Side-chain replacements in a nanobody modeled against acyl-ACP--UDP-N-acetylglucosamine O-acyltransferase

The target is acyl-ACP--UDP-N-acetylglucosamine O-acyltransferase.

Target sequence: MPTIHPSAIVSPEAELAEDVSVGPFSVIEGPVKIAAGVKIGGHAWISGRTSIGEGCNIGWGAIIGADPQDLSFDPSCTSGVVIGPRNTLREYVTVHRGSKSGHDTVMGEGNFLMTGAHLAHDVKLGDGNILANNVLLAGHVTVGNKAFLGGAVGVHQFVRIGDLAMVQGLTAVSQDMPPYCMAYGINTVAGLNSVGLKRAGFSIEERTAIKRAYQLLFKSGKRREDALEEAAQTEWPTVAMKLIEAIKSPSKKGVMSP

Starting nanobody sequence, numbered sequentially: QVQLVETGGGLVQAGGSLRLSCVASGGVDIIITTGWFRQAPGKERDFVAGIDNILGSTYYQDSVKGRFTISRDNAKNTVYLQMNSLKPEDTAVYYCKADAIDGGRVFGLYEVWGRGTLVTVSS

A model of the two together, with the target as the first chain:
Amino acid sequence: MPTIHPSAIVSPEAELAEDVSVGPFSVIEGPVKIAAGVKIGGHAWISGRTSIGEGCNIGWGAIIGADPQDLSFDPSCTSGVVIGPRNTLREYVTVHRGSKSGHDTVMGEGNFLMTGAHLAHDVKLGDGNILANNVLLAGHVTVGNKAFLGGAVGVHQFVRIGDLAMVQGLTAVSQDMPPYCMAYGINTVAGLNSVGLKRAGFSIEERTAIKRAYQLLFKSGKRREDALEEAAQTEWPTVAMKLIEAIKSPSKKGVMSP
Amino acid sequence: QVQLVETGGGLVQAGGSLRLSCVASGGVDIIITTGWFRQAPGKERDFVAGIDNILGSTYYQDSVKGRFTISRDNAKNTVYLQMNSLKPEDTAVYYCKADAIDGGRVFGLYEVWGRGTLVTVSS
Repeated sequence: MPTIHPSAIVSPEAELAEDVSVGPFSVIEGPVKIAAGVKIGGHAWISGRTSIGEGCNIGWGAIIGADPQDLSFDPSCTSGVVIGPRNTLREYVTVHRGSKSGHDTVMGEGNFLMTGAHLAHDVKLGDGNILANNVLLAGHVTVGNKAFLGGAVGVHQFVRIGDLAMVQGLTAVSQDMPPYCMAYGINTVAGLNSVGLKRAGFSIEERTAIKRAYQLLFKSGKRREDALEEAAQTEWPTVAMKLIEAIKSPSKKGVMSP
Repeated sequence: QVQLVETGGGLVQAGGSLRLSCVASGGVDIIITTGWFRQAPGKERDFVAGIDNILGSTYYQDSVKGRFTISRDNAKNTVYLQMNSLKPEDTAVYYCKADAIDGGRVFGLYEVWGRGTLVTVSS
């Protein structure tokens, strides 16, 4: 039986697994589905077609499934939020539903979102990411896996953030963030996230190849197209190709550089 | 990267039925959501039905509720769209879409589309 505080309001359309807990003054509205082991704090608001995977922790004051803030949004839209297992959403985290029918805001598993973090409509957040306090992801932002976004990082709409990116607090991000790199200031690549690569289990050979790709793409002094042409004449391990492809691939926002 | 292939389209009389299949292949990626969209000639691509892999939650555009059923067979990596009581206005190319996580790809989480399958409903 779910443990529902007497002051909570839970819609009869909602489906809560047996060991779900719901704190005081929380509202679960509409056809929300909540898997086993989920703990929901007080004053939370979870609405609409929202799926929350096993073992998530939802903090006090969290809002999940609210409408996009876009002034032109059509509320009759059948979009939702899909949250995988074992995510932690701390106090006042906000996750808005997708902006068009059939399009959802999605996060994978094992993410840690600190107090006040925001996922706008149509954000795609992968696995194992850490979003520190008040990180703001605008619409259609994608974040790969195991990225770290420092406090108050702001990410412009349609920006793509690569795997194992490490973004210093207060960084403004309006261009794509390549994988494996560190960034600070305004769209400024500061180097490789060498510590993160080692902790993620990359071999010495893999890390060396990534460093060589980084040096070619960012530290050689070559024009981007010349660096990419040179990269194409070398065989790279798959992991290093991620960095090369991030620079090569078409980008709506462009890719940041040193 | 996951590739999606739609099958099962064809010509059918109004009132008839078709079952579309969306088969996912081509990697170790994890599919989070799958949806069906359709595009009639000269129209924008419209949402039809969706399903998630987390809880199996389904949802439908109002115009197809009660007539179409989306379902998933995880063993076959296949999502189906059972279309009953078909109407001429259901005539469209039907596309499968997925959100997937790829630990080996540049940006991890991505959206992918199939190439579509034509459904024609004669009056």

All structures and binding outcomes described here are predictions from modeled target–binder complexes, not measurements.

The first variant changes binder Gly108 to Ser in CDR3, where the glycine only grazes target Gly144 and Asp163. Predicted binding is greatly reduced, and the starting design remains the parent. No reliable bound arrangement emerges, and the faint original contacts do not explain so large an effect.

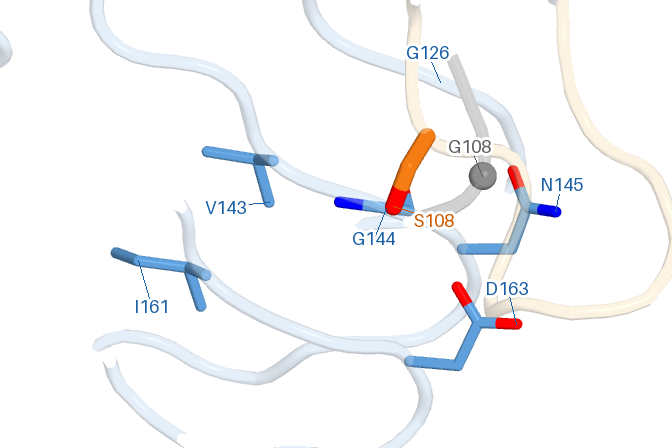
Gly108 to Ser, overlaid on the parent's pose near target Gly144, Asn145 and Asp163, with the old side chain gray, the new one orange and target residues blue. Throughout, dashed lines are the polar contacts of just the one model drawn; the text goes by what most predictions agree on, which may be fewer bonds.

Binder Phe107, in CDR3, rests against target Arg160, Ile161, Gly162 and Ala246. Changing Phe107 to Tyr makes predicted binding much stronger, and this variant becomes the parent. Tyrosine keeps the packing on Arg160 through Gly162, gives up Ala246, and forms a backbone-to-backbone hydrogen bond with target Gly144. Binder Ile101 also settles against target Gly126. The added hydroxyl has no identified partner, so the benefit may come from a better seating of the loop.

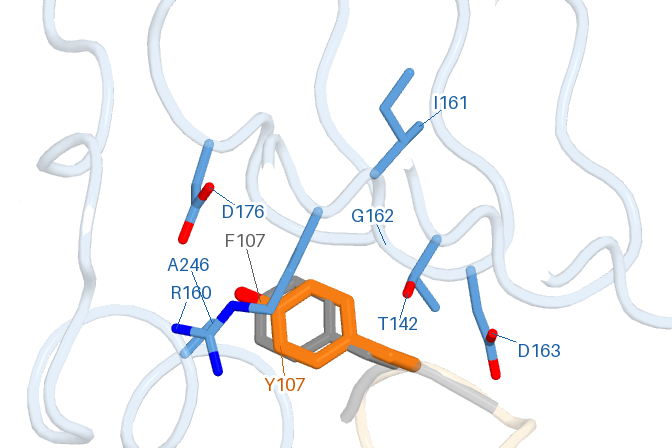
Phe107 to Tyr, with target Arg160, Ile161, Gly162 and Ala246.

In CDR2, binder Thr58 has no persistent contact with the target. The replacement of Thr58 to Trp is predicted to be strongly deleterious and is dropped. Tryptophan merely brushes target Lys33, while binder Ile54, Leu55 and Ile101 lose their packing on target Val82, Ile34 and Gly126, respectively. The bulky ring probably disturbs the fit of its neighbors while offering little in return.

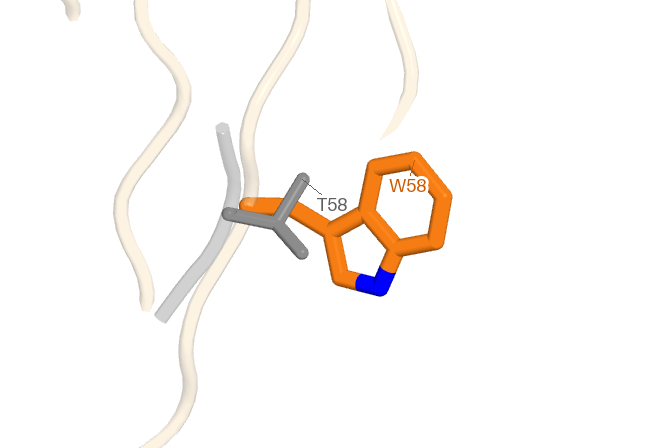
Thr58 to Trp, with no target residue near enough to be drawn.

The next variant combines binder Leu55 to Val with Gly108 to Ser. In the parent, the CDR2 leucine lies against target Lys33, Ile34, Ala35 and Ser51, and the glycine lightly touches target Gly144, Asn145 and Asp163. Predicted binding is improved, and both replacements are carried forward. Valine retains Lys33 and Ser51, and serine hydrogen-bonds to Asp163. Elsewhere, binder Leu109 gains packing on target Leu125, binder Glu111 bonds to target His103, and binder Val106 leaves target Pro179. Neither replacement can be credited alone. Because the same serine was unfavorable in the starting design, its effect seems to depend on its surroundings, which now include Tyr107 and Val55.

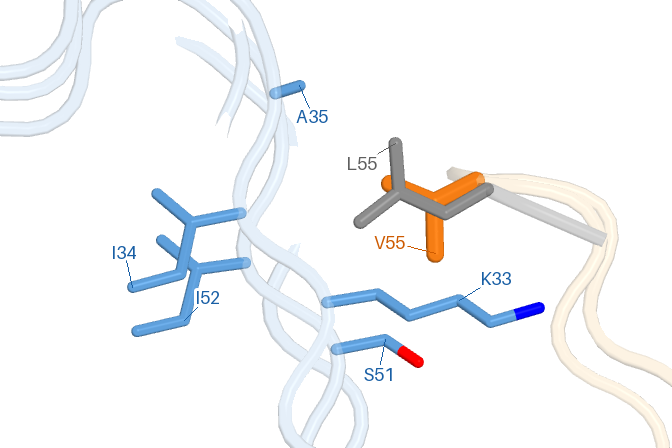
Leu55 to Val, with target Lys33, Ile34, Ala35 and Ser51.

Binder Val55, now in contact with target Lys33 and Ser51, is shortened by changing Val55 to Ala. Predicted binding is much weaker, so valine stays. Alanine reaches Lys33 but not Ser51. The backbone of binder Gly56 gains a hydrogen bond to Lys33, and binder Leu109 shifts from target Leu125 to Gly126. A methyl group is probably too small to cover the patch that leucine and valine both span.

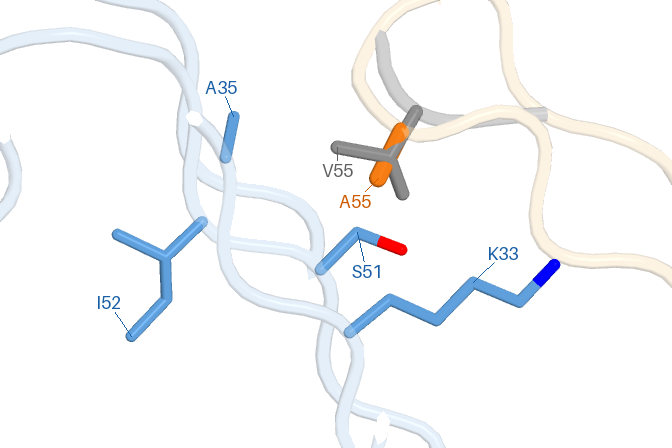
Val55 to Ala, with target Lys33, Ala35 and Ser51.

Binder Asp52, in CDR2, hydrogen-bonds to target Ser51 and leans on target Val82, both strand residues. With Asp52 to Gly, predicted binding is sharply reduced, and the parent is kept. The variant cannot be placed on the target with confidence. Removing the side chain takes away both polar and packing interactions, and glycine may also loosen the loop.

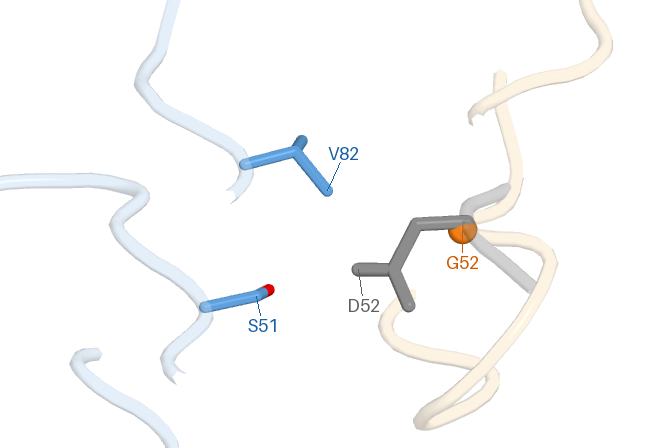
Asp52 to Gly, overlaid on the parent's pose beside target Ser51 and Val82.

Binder Val55 to Asp is then paired with Val106 to Gly. The former valine contacts target Lys33 and Ser51, and the latter, in CDR3, lies on a target helix at Glu245 and Ala246. The pair is predicted to be highly deleterious and is not retained. Modeling yields no dependable complex. Putting a charge at one nonpolar contact and deleting another could each be costly, but their effects cannot be separated.

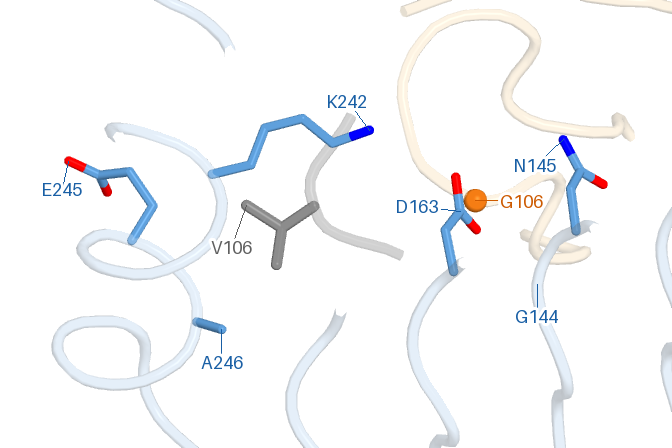
Val106 to Gly, overlaid on the parent's pose near target Lys242, Glu245 and Ala246.

Another variant changes binder Asp52 to Ser, at the residue that bonds to target Ser51 and touches target Val82. Predicted binding is far weaker, and aspartate is retained. Serine still hydrogen-bonds to Ser51 but no longer contacts Val82. Together with the glycine result, this suggests that the hydrogen bond is not sufficient, and that the size or charge of aspartate also matters.

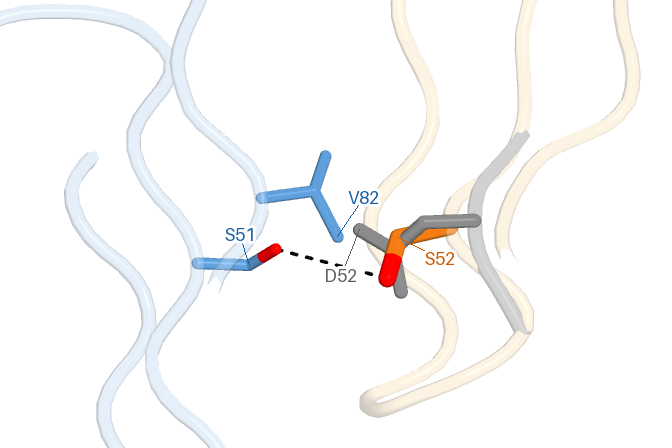
Asp52 to Ser, with target Ser51 and Val82.

Within CDR3, binder Gly103 to Gln is combined with Leu109 to Trp. The glycine's backbone hydrogen-bonds to target Lys242, and the leucine sits against target Lys124 and Leu125. Predicted binding is reduced, and neither replacement is kept. Glutamine preserves the backbone bond, whereas tryptophan touches Lys124 only. In CDR2, binder Ser57 loses its packing on target Lys33 as the Val55 backbone bonds to that lysine. Tryptophan may be too large to settle against Leu125, although the glutamine could also be responsible.

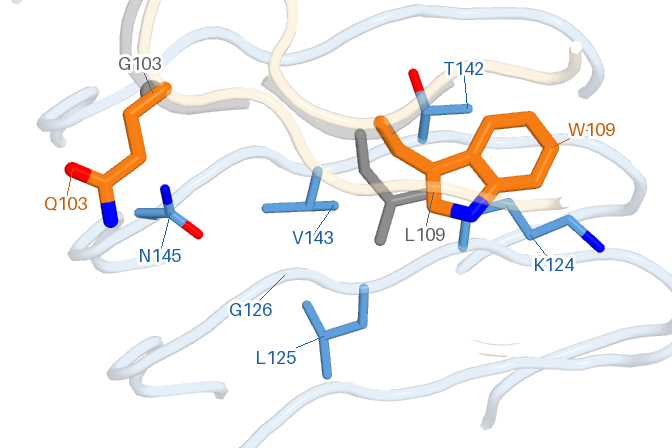
Leu109 to Trp and Gly103 to Gln, with target residues including Lys124, Leu125 and Gly126.

Binder Ser108 hydrogen-bonds to target Asp163 in the parent. Changing Ser108 to Arg greatly reduces predicted binding, and serine stays. Arginine forms no salt bridge with Asp163 and instead ends up near the positively charged target Lys242. Binder Lys65 likewise approaches target Arg49, while binder Val55 gains contacts with target Lys33 and Ala35. The lost hydrogen bond and the repulsion between like charges probably outweigh those gains.

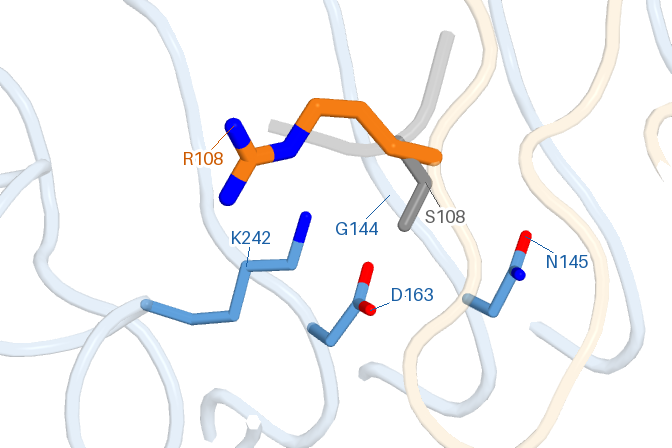
Ser108 to Arg, with target Asn145, Asp163 and Lys242.

A further CDR3 variant carries binder Lys97 to Leu and Leu109 to Glu. The lysine donates a hydrogen bond to the backbone of target Gly102, and the leucine contacts target Lys124 and Leu125. Predicted binding is much weaker, and the parent stands. No trustworthy binding mode is obtained. Leucine cannot supply the lysine's hydrogen bond, and glutamate brings charge to a partly nonpolar site, so either or both may account for the loss.

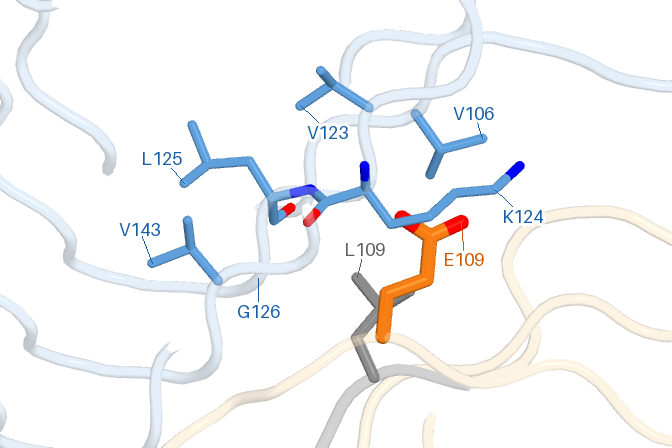
Leu109 to Glu, overlaid on the parent's pose near target Val106, Lys124 and Leu125.

The ring of binder Tyr107 lies along target Arg160, Ile161 and Gly162. The replacement of Tyr107 to His is predicted to be deleterious and is discarded. Histidine leaves that surface to pack and hydrogen-bond at target Asn145, and its backbone also bonds to target Asp163. The loop rearranges: binder Asp102 forms a salt bridge with target Lys242 and binder Arg105 meets target Phe202, but binder Gly103 and Val106 lose Lys242 and Glu245, respectively. Binder Ser57 also leaves target Lys33. The new polar contacts apparently do not repay the loss of the original ring packing and helix contacts.

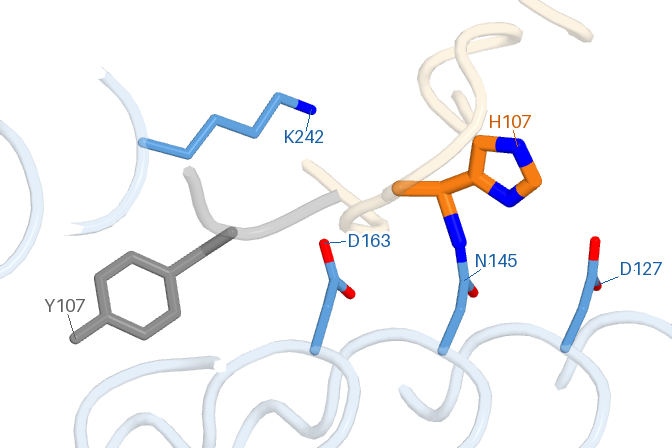
Tyr107 to His, with the parent overlaid on the variant's pose near target Asp127, Asn145, Asp163 and Lys242.

Binder Leu109, which contacts target Lys124 and Leu125, is next replaced by itself, as Leu109 to Phe. Predicted binding is stronger, and this variant becomes the parent. Phenylalanine keeps those contacts and extends to target Val106, although binder Glu111 loses its hydrogen bond to target His103. The flat ring plausibly covers more of the nonpolar surface formed by the valine, the leucine and the lysine's hydrocarbon stem.

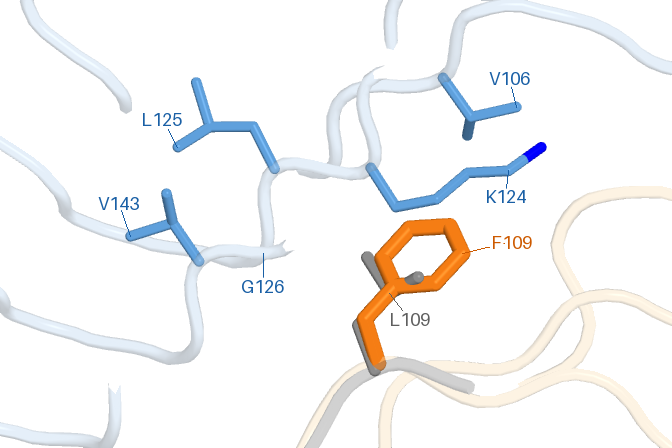
Leu109 to Phe, with target Val106, Lys124, Leu125 and Gly126.

The adjacent binder Tyr110 makes no lasting contact with the target. With Tyr110 to Gly, predicted binding is improved, and glycine is carried forward. It does not engage the target either, but binder Asp99 now packs against target Val106 and Lys124, despite coming near the like-charged target Asp104. The benefit is probably indirect, with the lost bulk or added flexibility letting CDR3 sit closer.

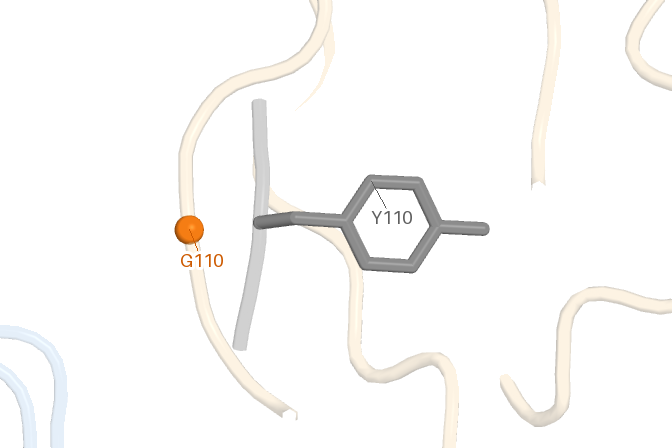
Tyr110 to Gly, with no target residue near enough to be drawn.

Binder Val55, still against target Lys33 and Ser51, is changed in another variant, Val55 to Pro. This is predicted to be strongly deleterious, and valine remains. Proline holds no stable target contact, and neighboring binder Ile54 comes away from target Val82 and Gly84. Although proline is nonpolar and similar in size to valine, its constrained backbone probably reshapes the CDR2 tip.

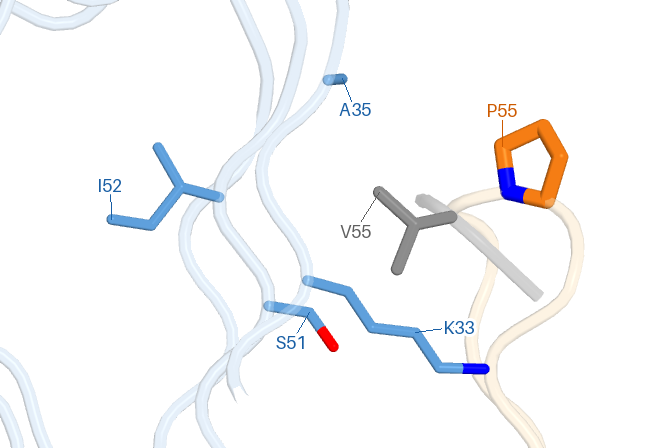
Val55 to Pro, with target Lys33, Ala35 and Ser51.

Binder Tyr59 to Phe is combined with Ile101 to Ala. The CDR2 tyrosine packs against target Arg49 and hydrogen-bonds to it and to target Asp104, while the CDR3 isoleucine touches target Gly126. Predicted binding is weaker, and both original residues are kept. Phenylalanine preserves the packing but lacks the hydrogen bonds, and alanine no longer reaches the target, although binder Ile32 gains contact with target Val82. Either the missing hydroxyl or the shortened side chain could explain the result.

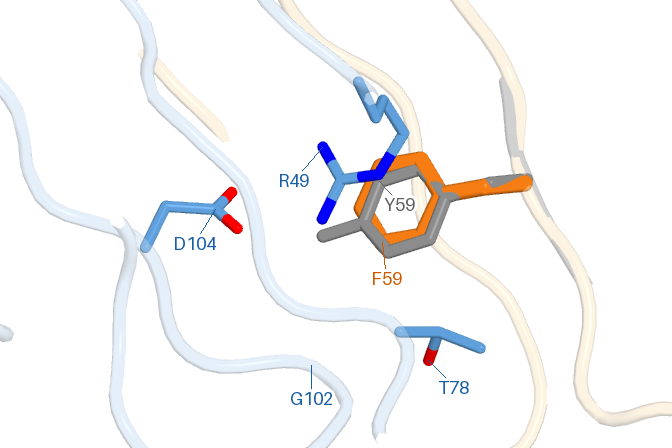
Tyr59 to Phe, with target Arg49, Gly102 and Asp104.

In the current parent, binder Phe109 spans target Val106, Lys124, Leu125 and Gly126. Changing Phe109 to Thr leaves predicted binding essentially unchanged, and phenylalanine is retained. Threonine keeps Lys124 and Gly126 and hydrogen-bonds to the backbone of target Val143, while binder Ile32 gains packing on target Val82. These additions seem to offset the lost nonpolar coverage.

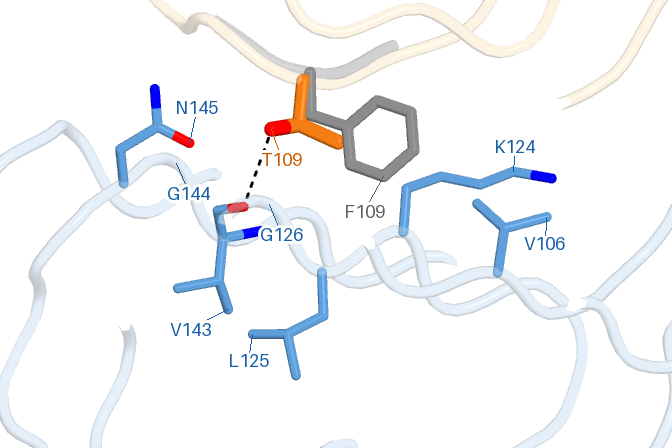
Phe109 to Thr, with target Val106, Lys124, Leu125, Gly126 and Val143.

The best design overall differs from the start by Leu55 to Val, Phe107 to Tyr, Gly108 to Ser, Leu109 to Phe and Tyr110 to Gly. Its predicted binding is much stronger than that of the starting nanobody, and its interface is modeled with confidence.

Final nanobody sequence: QVQLVETGGGLVQAGGSLRLSCVASGGVDIIITTGWFRQAPGKERDFVAGIDNIVGSTYYQDSVKGRFTISRDNAKNTVYLQMNSLKPEDTAVYYCKADAIDGGRVYSFGEVWGRGTLVTVSS

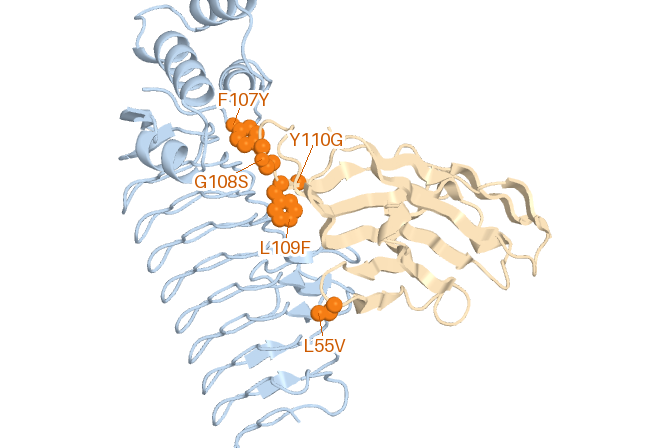
The whole final complex, with the target pale blue, the binder pale orange and the side chains that differ from the start as orange spheres.

Against this target, the predictions favor a binder that engages through both CDR2 and CDR3. In CDR2, they favor aspartate at 52 against target Ser51 and Val82, and a branched nonpolar residue at 55 against target Lys33 and Ser51. In CDR3, they favor tyrosine at 107 along target Arg160 through Gly162 and, in that setting, a small hydrogen-bonding serine at 108 facing target Asp163. Position 109, beside target Lys124, accepts either phenylalanine for nonpolar coverage or threonine for a bond to the target backbone, and glycine is preferred to tyrosine at 110.

Binder Tyr59, Lys97, Ile101, Gly103 and Val106 appear worth preserving, although each was replaced only alongside another residue. The untested contacts of binder Ile32 and Thr33 with target Val106 and Val82, and of framework Phe37 and Phe47 with target Ser101 through His103, persist in the final model. The predictions disfavor shrinking binder position 52, alanine or proline at 55, tryptophan at 58, histidine at 107, and arginine at 108, where its charge lies near target Lys242.